User: The target is a cupin domain-containing protein from Gammaproteobacteria: MKYSSELFLKGSEQERVKVDEGMFRQNLGFNDKLMLCRVNFETGSIGYTHAHPHSQVAYVESGAFDFTIGSETKRLVAGDCAYIPPNEQHGAVCIEAGVLLDIFSPVREDFLEDEDS

The starting minibinder is: SGEERELKRKRDAVRRKFYAVFREEAKRIARTGNEEEYQKFFDIYLRLNKAYAAGTPEGLEEQKRLLEEMRKFAKEADEKEKAQ

Structure prediction before any mutation:
Amino acid sequence: MKYSSELFLKGSEQERVKVDEGMFRQNLGFNDKLMLCRVNFETGSIGYTHAHPHSQVAYVESGAFDFTIGSETKRLVAGDCAYIPPNEQHGAVCIEAGVLLDIFSPVREDFLEDEDS
Amino acid sequence: SGEERELKRKRDAVRRKFYAVFREEAKRIARTGNEEEYQKFFDIYLRLNKAYAAGTPEGLEEQKRLLEEMRKFAKEADEKEKAQ
């Protein structure tokens, strides 16, 4: 099956899916090869530490995050980014409420499969 | 396997409880600016993540120990803040 979003998406119209306490994800533009997600974090919320085969860039649109990749932690603020190689353990702690733009390649199929049962 | 699924369920449950406590401590640092205190919690959080990633019964026992350590420090931090 081939994944593809609409060509134009209005952020205000995209479903906010609760990922965990204080975290909400919107799936934005995607196809089989790439995906953009926008994730809203309340202060204190945690992007759980995990790994996946997808390459990922997390760009801080706003707020402040303590980002851990492998054994290294850095505080990132608006304009900063993290590059997460495939299968690298990573997580984030939100220190000041804000937004991450997460870019994946290839698509996070797991974010799309909940609509089919 | 059923054993792997049950172990994962237990590992996930303990991590969820830990992250619930840690979440409140991250909120506390935003209010207080106490970076030294936050770093204590963050060091425990990193150890928790390592124990979880091991995916073993021994890792699960370590998660439980770290949860208790986290709860102890969280109680102390809460008492300090209320005393101010």

Where do they meet?

Model: The binder's first two helices lie across target strands carrying G44, I46, D66, V93 and I95, and reach loop residues such as Y48 and T49. Every structure and binding outcome here is predicted by computation, not measured.

User: The first trial is A to I at position 30, in helix 1, where alanine grazes target T43 and I95. True or false: this strengthens binding.

Model: False; predicted binding gets much weaker. I30 packs against both residues, but binder R23 leaves target G44, and binder E35 loses its salt bridge to target R75. The larger side chain may push its neighbours out of place.

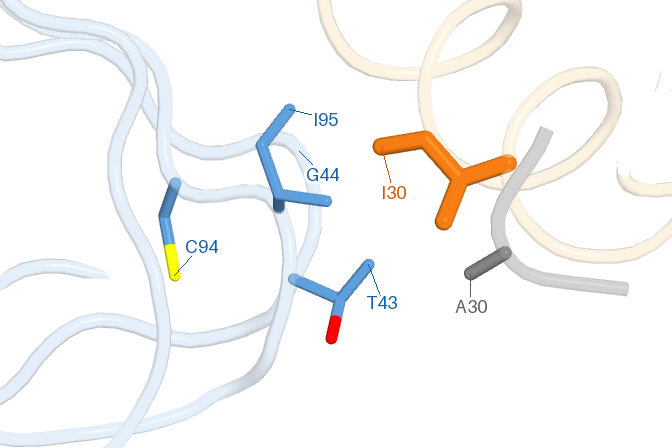
A to I at position 30 near target T43, G44, C94 and I95, with the old side chain gray, the new one orange and target residues blue. Each close-up shows one of several predicted models, with close polar atoms joined by dashes; only those that persist from model to model count as bonds in the text.

User: Next is R to W at position 15, in helix 1. The arginine lies against target Y48 and hydrogen-bonds to the backbone of T49. Is this variant worth pursuing?

Model: No, it is predicted to bind worse. Tryptophan keeps the Y48 contact but drops the hydrogen bond, which probably depends on arginine's long, flexible reach.

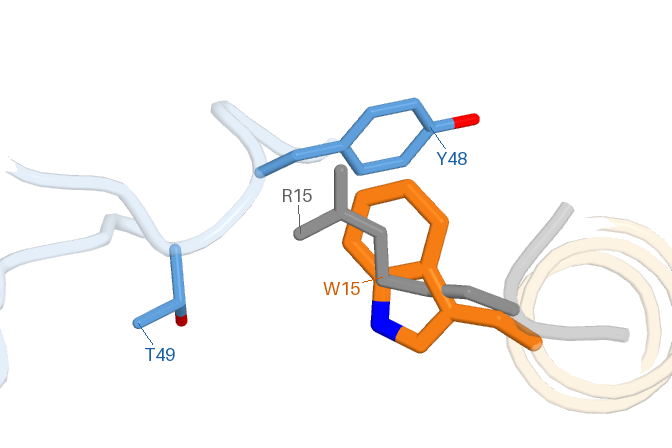
R to W at position 15, with target Y48 and T49.

User: Binder F22, in helix 1, rests on target I46 and V93. Would F to W at position 22 help or hurt?

Model: It is expected to hurt. Tryptophan touches the same residues, so the contacts alone don't explain the drop. Its larger ring may fit this hydrophobic patch less well.

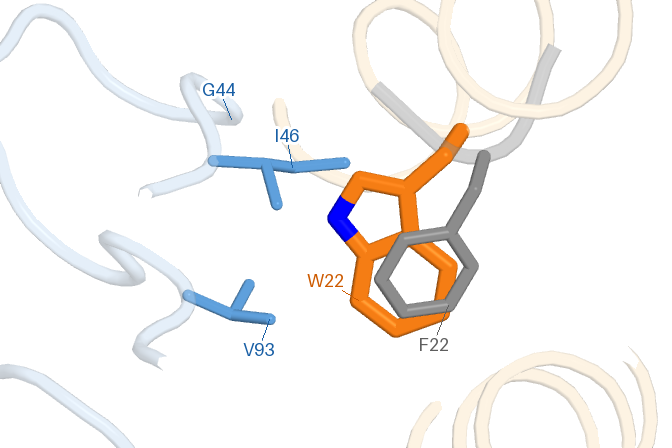
F to W at position 22, with target G44, I46 and V93.

User: Binder Y38, in helix 2, hydrogen-bonds to target D66 and packs against I95. If I order Y to F at position 38, should I expect better or worse binding than the running best?

Model: Far worse, by prediction. The ring stays on I95, but without the hydroxyl the D66 bond disappears. Binder R23 picks up target S45, while binder E35 loses its salt bridge to R75. The hydroxyl likely anchors this part of the helix.

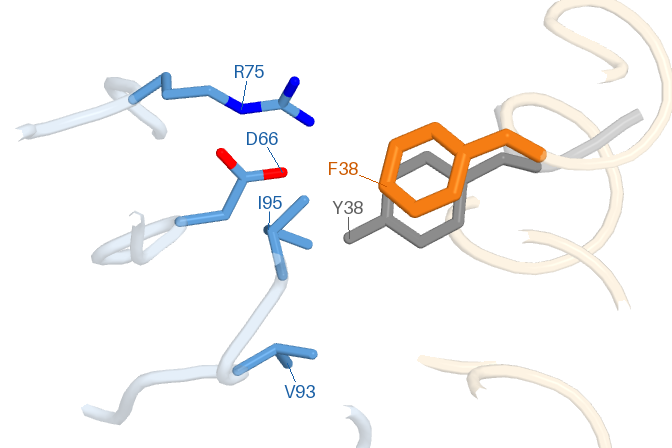
Y to F at position 38, with target D66, R75, V93 and I95.

User: True or false: Y to A at position 38, replacing that same partner of D66 and I95, weakens binding.

Model: True, predicted binding becomes much weaker, and no reliable bound arrangement emerges. Alanine lacks both ring and hydroxyl, so it presumably serves neither target residue.

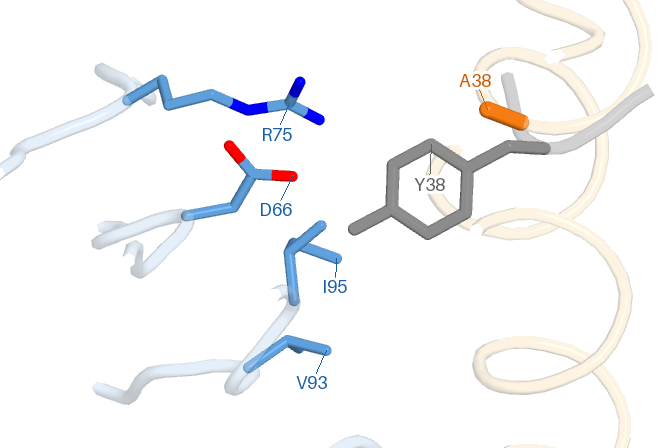
Y to A at position 38, laid onto the earlier design's pose, with target D66, R75, V93 and I95.

User: Does Y to N at position 38, putting an amide in place of the tyrosine beside D66 and I95, do anything to binding?

Model: Yes, it sharply weakens predicted binding, and the docking is again uncertain. Asparagine can donate hydrogen bonds but is probably too short. Together, these variants suggest that the site needs both tyrosine's reach and its hydroxyl.

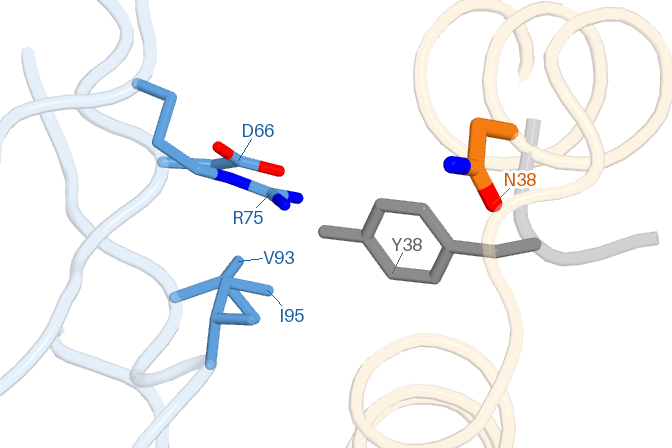
Y to N at position 38, with target D66, R75, V93 and I95.

User: Binder F42, in helix 2, sits against target D66, T73 and V93. True or false: F to L at position 42 strengthens binding.

Model: False; modelled binding gets weaker. Leucine only brushes T73, and a new contact between binder I29 and target I95 does not compensate. A broad ring seems necessary to span these strands.

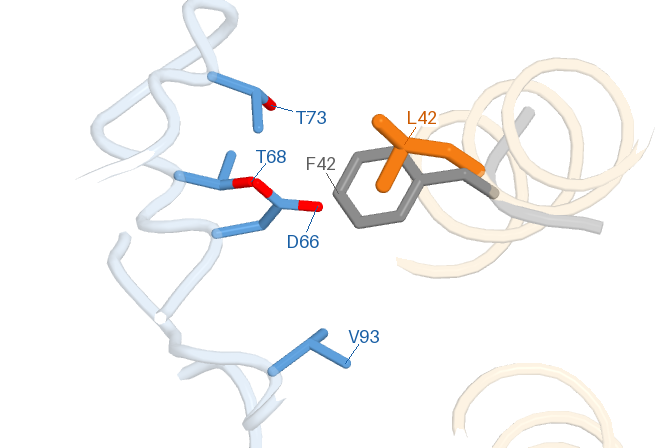
F to L at position 42, with target D66, T68, T73 and V93.

User: Binder Y45, also in helix 2, covers target V93. Is Y to E at position 45 worth pursuing?

Model: No, it is predicted to bind far worse, with no dependable placement on the target. Putting a carboxylate against a hydrophobic valine probably costs both packing and hydration.

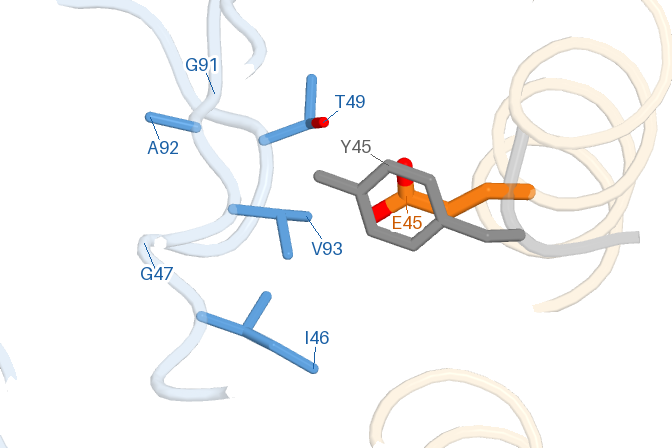
Y to E at position 45, with target I46, G47, T49, G91, A92 and V93.

User: Binder M70, in helix 3, has no persistent target contact. Would M to Y at position 70 help or hurt?

Model: Hurt, according to the prediction. Tyrosine makes no lasting contact either, so the interface offers no explanation. It might disturb the packing among the binder's own helices.

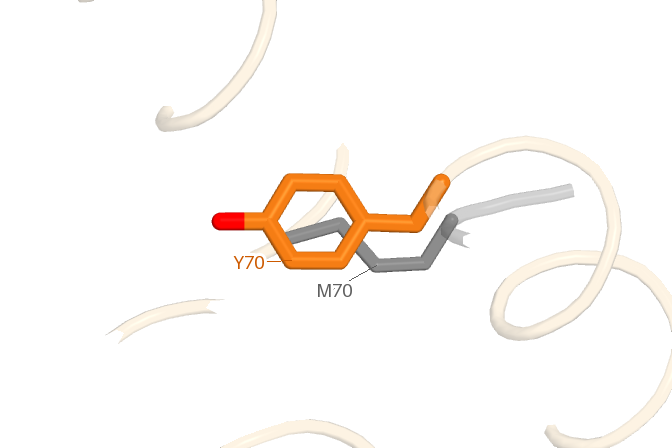
M to Y at position 70, with no target residue close enough to draw.

User: Binder R23, in helix 1, forms a salt bridge with target D20 and touches E21 and G44. Should R to L at position 23 bind better or worse than the running best?

Model: Worse; predicted binding drops steeply, and the complex cannot be placed with confidence. Leucine cannot form the salt bridge, and its shorter, branched shape may also suit this acidic edge poorly.

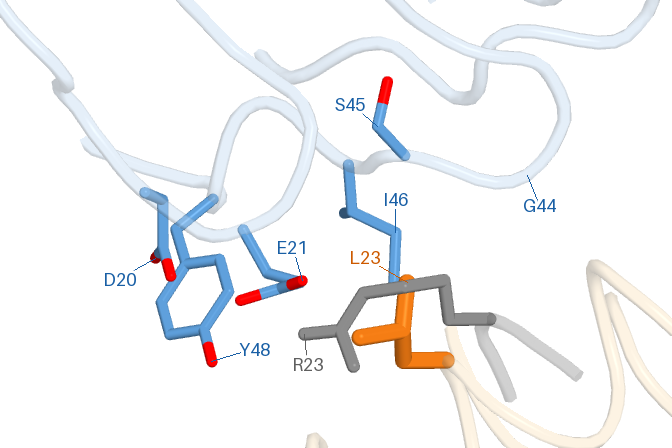
R to L at position 23, with target D20, E21, G44, S45, I46 and Y48.

User: Binder A26, in helix 1, touches target G44. True or false: A to V at position 26 weakens binding.

Model: False, it becomes a stronger binder in the prediction. Valine keeps G44 and also reaches V93 and I95, apparently filling a small hydrophobic gap. The running best now carries V26.

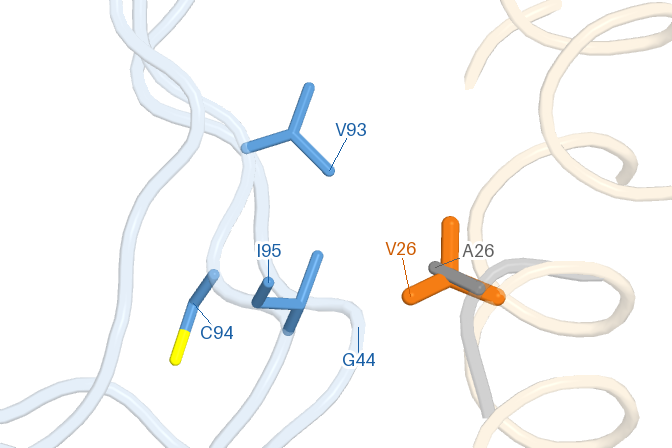
A to V at position 26, with target G44, V93, C94 and I95.

User: Does F to Y at position 22, adding a hydroxyl to the ring on target I46 and V93, do anything?

Model: Yes, it greatly weakens computed binding. Tyrosine keeps those contacts, but binder F42 comes off V93. Like tryptophan, it is larger and more polar than phenylalanine, which suggests a snug, nonpolar site.

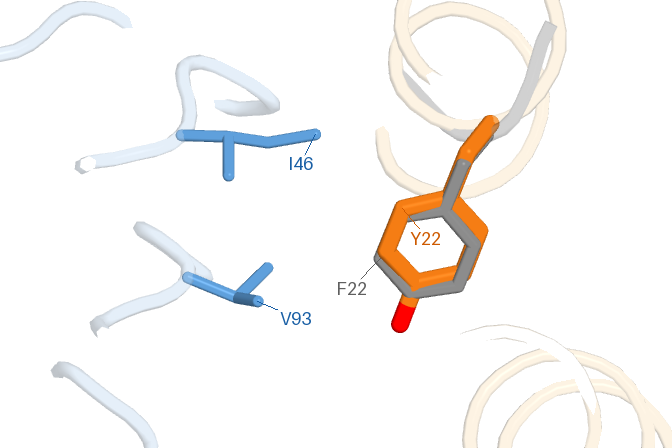
F to Y at position 22, with target I46 and V93.

User: In the running best, L46 in helix 2 leans on target T68. True or false: L to T at position 46 strengthens binding.

Model: False; predicted binding is essentially unchanged. Threonine makes no stable target contact, so the T68 interaction probably contributes little. Leucine stays.

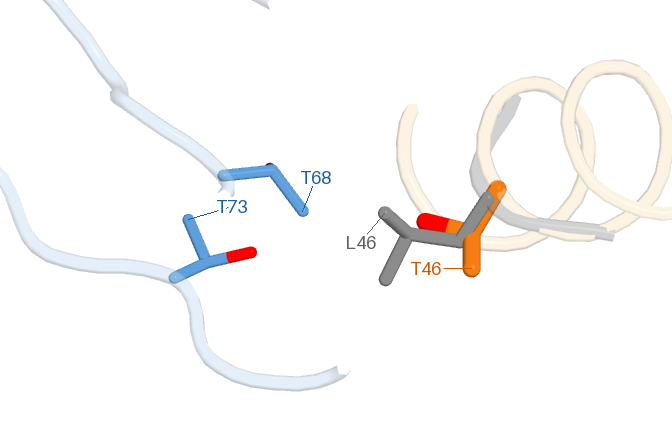
L to T at position 46, with target T68 and T73.

User: Binder A53, further along helix 2, has no consistent target contact. Is A to I at position 53 worth pursuing?

Model: Yes, it is predicted to bind better. Isoleucine reaches target Q89 in a loop, likely extending the interface by covering the nonpolar part of that side chain. I53 joins V26 in the running best.

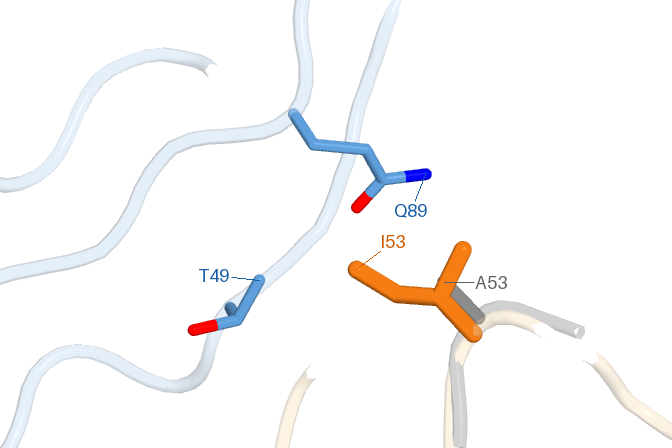
A to I at position 53, with target T49 and Q89.

User: Binder K82, in helix 3, makes no sustained contact with the target. Would K to R at position 82 help or hurt?

Model: Neither, really, in the prediction. Arginine keeps the positive charge and also stays clear of the target, which likely explains the result. Lysine is retained.

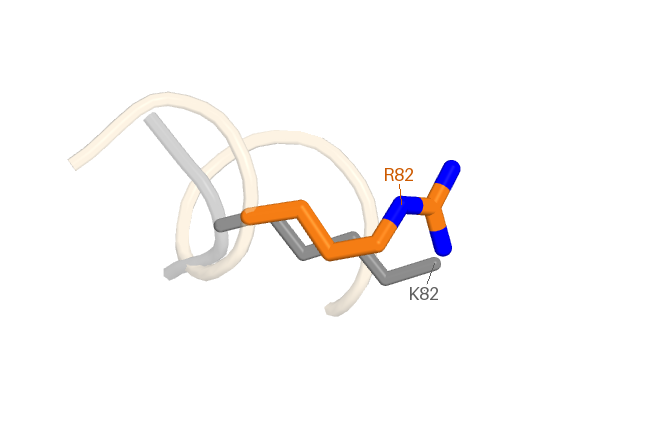
K to R at position 82, with no target residue close enough to draw.

User: In the running best, R23 touches target E21 and G44 but no longer pairs with D20. Would R to M at position 23 bind better or worse?

Model: Neither, predicted binding is about the same, so arginine stays. Methionine keeps those contacts and adds S45, while binder R16 gains a salt bridge to target D20 and a hydrogen bond to Y48. A long, unbranched chain may matter more here than charge, though R16 may be compensating and leucine was tried on an earlier design.

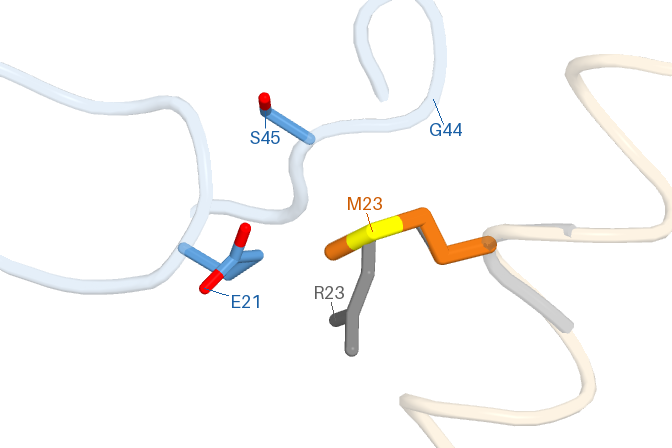
R to M at position 23, with target E21, G44 and S45.

User: Which design is best overall?

Model: The one with A to V at position 26 and A to I at position 53. It has a confidently modelled interface and is predicted to bind far better than the start.

Its sequence is: SGEERELKRKRDAVRRKFYAVFREEVKRIARTGNEEEYQKFFDIYLRLNKAYIAGTPEGLEEQKRLLEEMRKFAKEADEKEKAQ

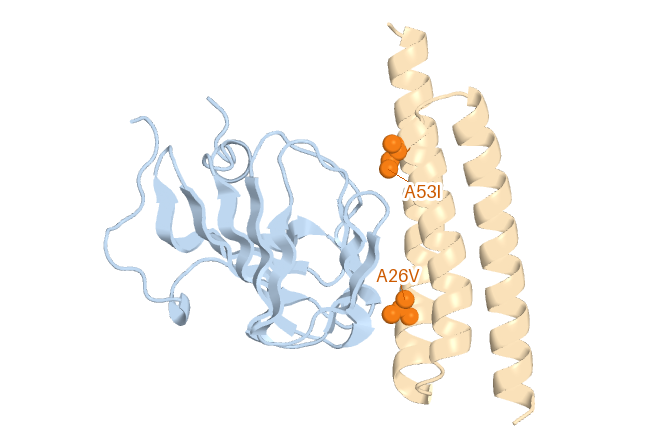
The whole final complex, with the target pale blue, the binder pale orange and the changed side chains as orange spheres.

User: What does this target want from a binder?

Model: The predictions favor a closely fitted hydrophobic core over target I46, V93 and I95, built from binder F22, V26, F42 and Y45. Around it, they favor tyrosine at 38 bonding to target D66, arginine at 15 reaching the T49 backbone, a long, flexible side chain at 23, and isoleucine at 53 against Q89. Binder Y19 on I46 and Y48, N49 on T49, and E35 on R75 also persist, though none is mutated directly.

The predictions argue against extra bulk at 22 or 30, a smaller side chain at 42, leucine at 23, a negative charge at 45, and losing the hydrogen bonds at 15 or 38. Positions 46 and 82 look tolerant, but position 70 cautions that even a mutation away from the interface can lower predicted binding.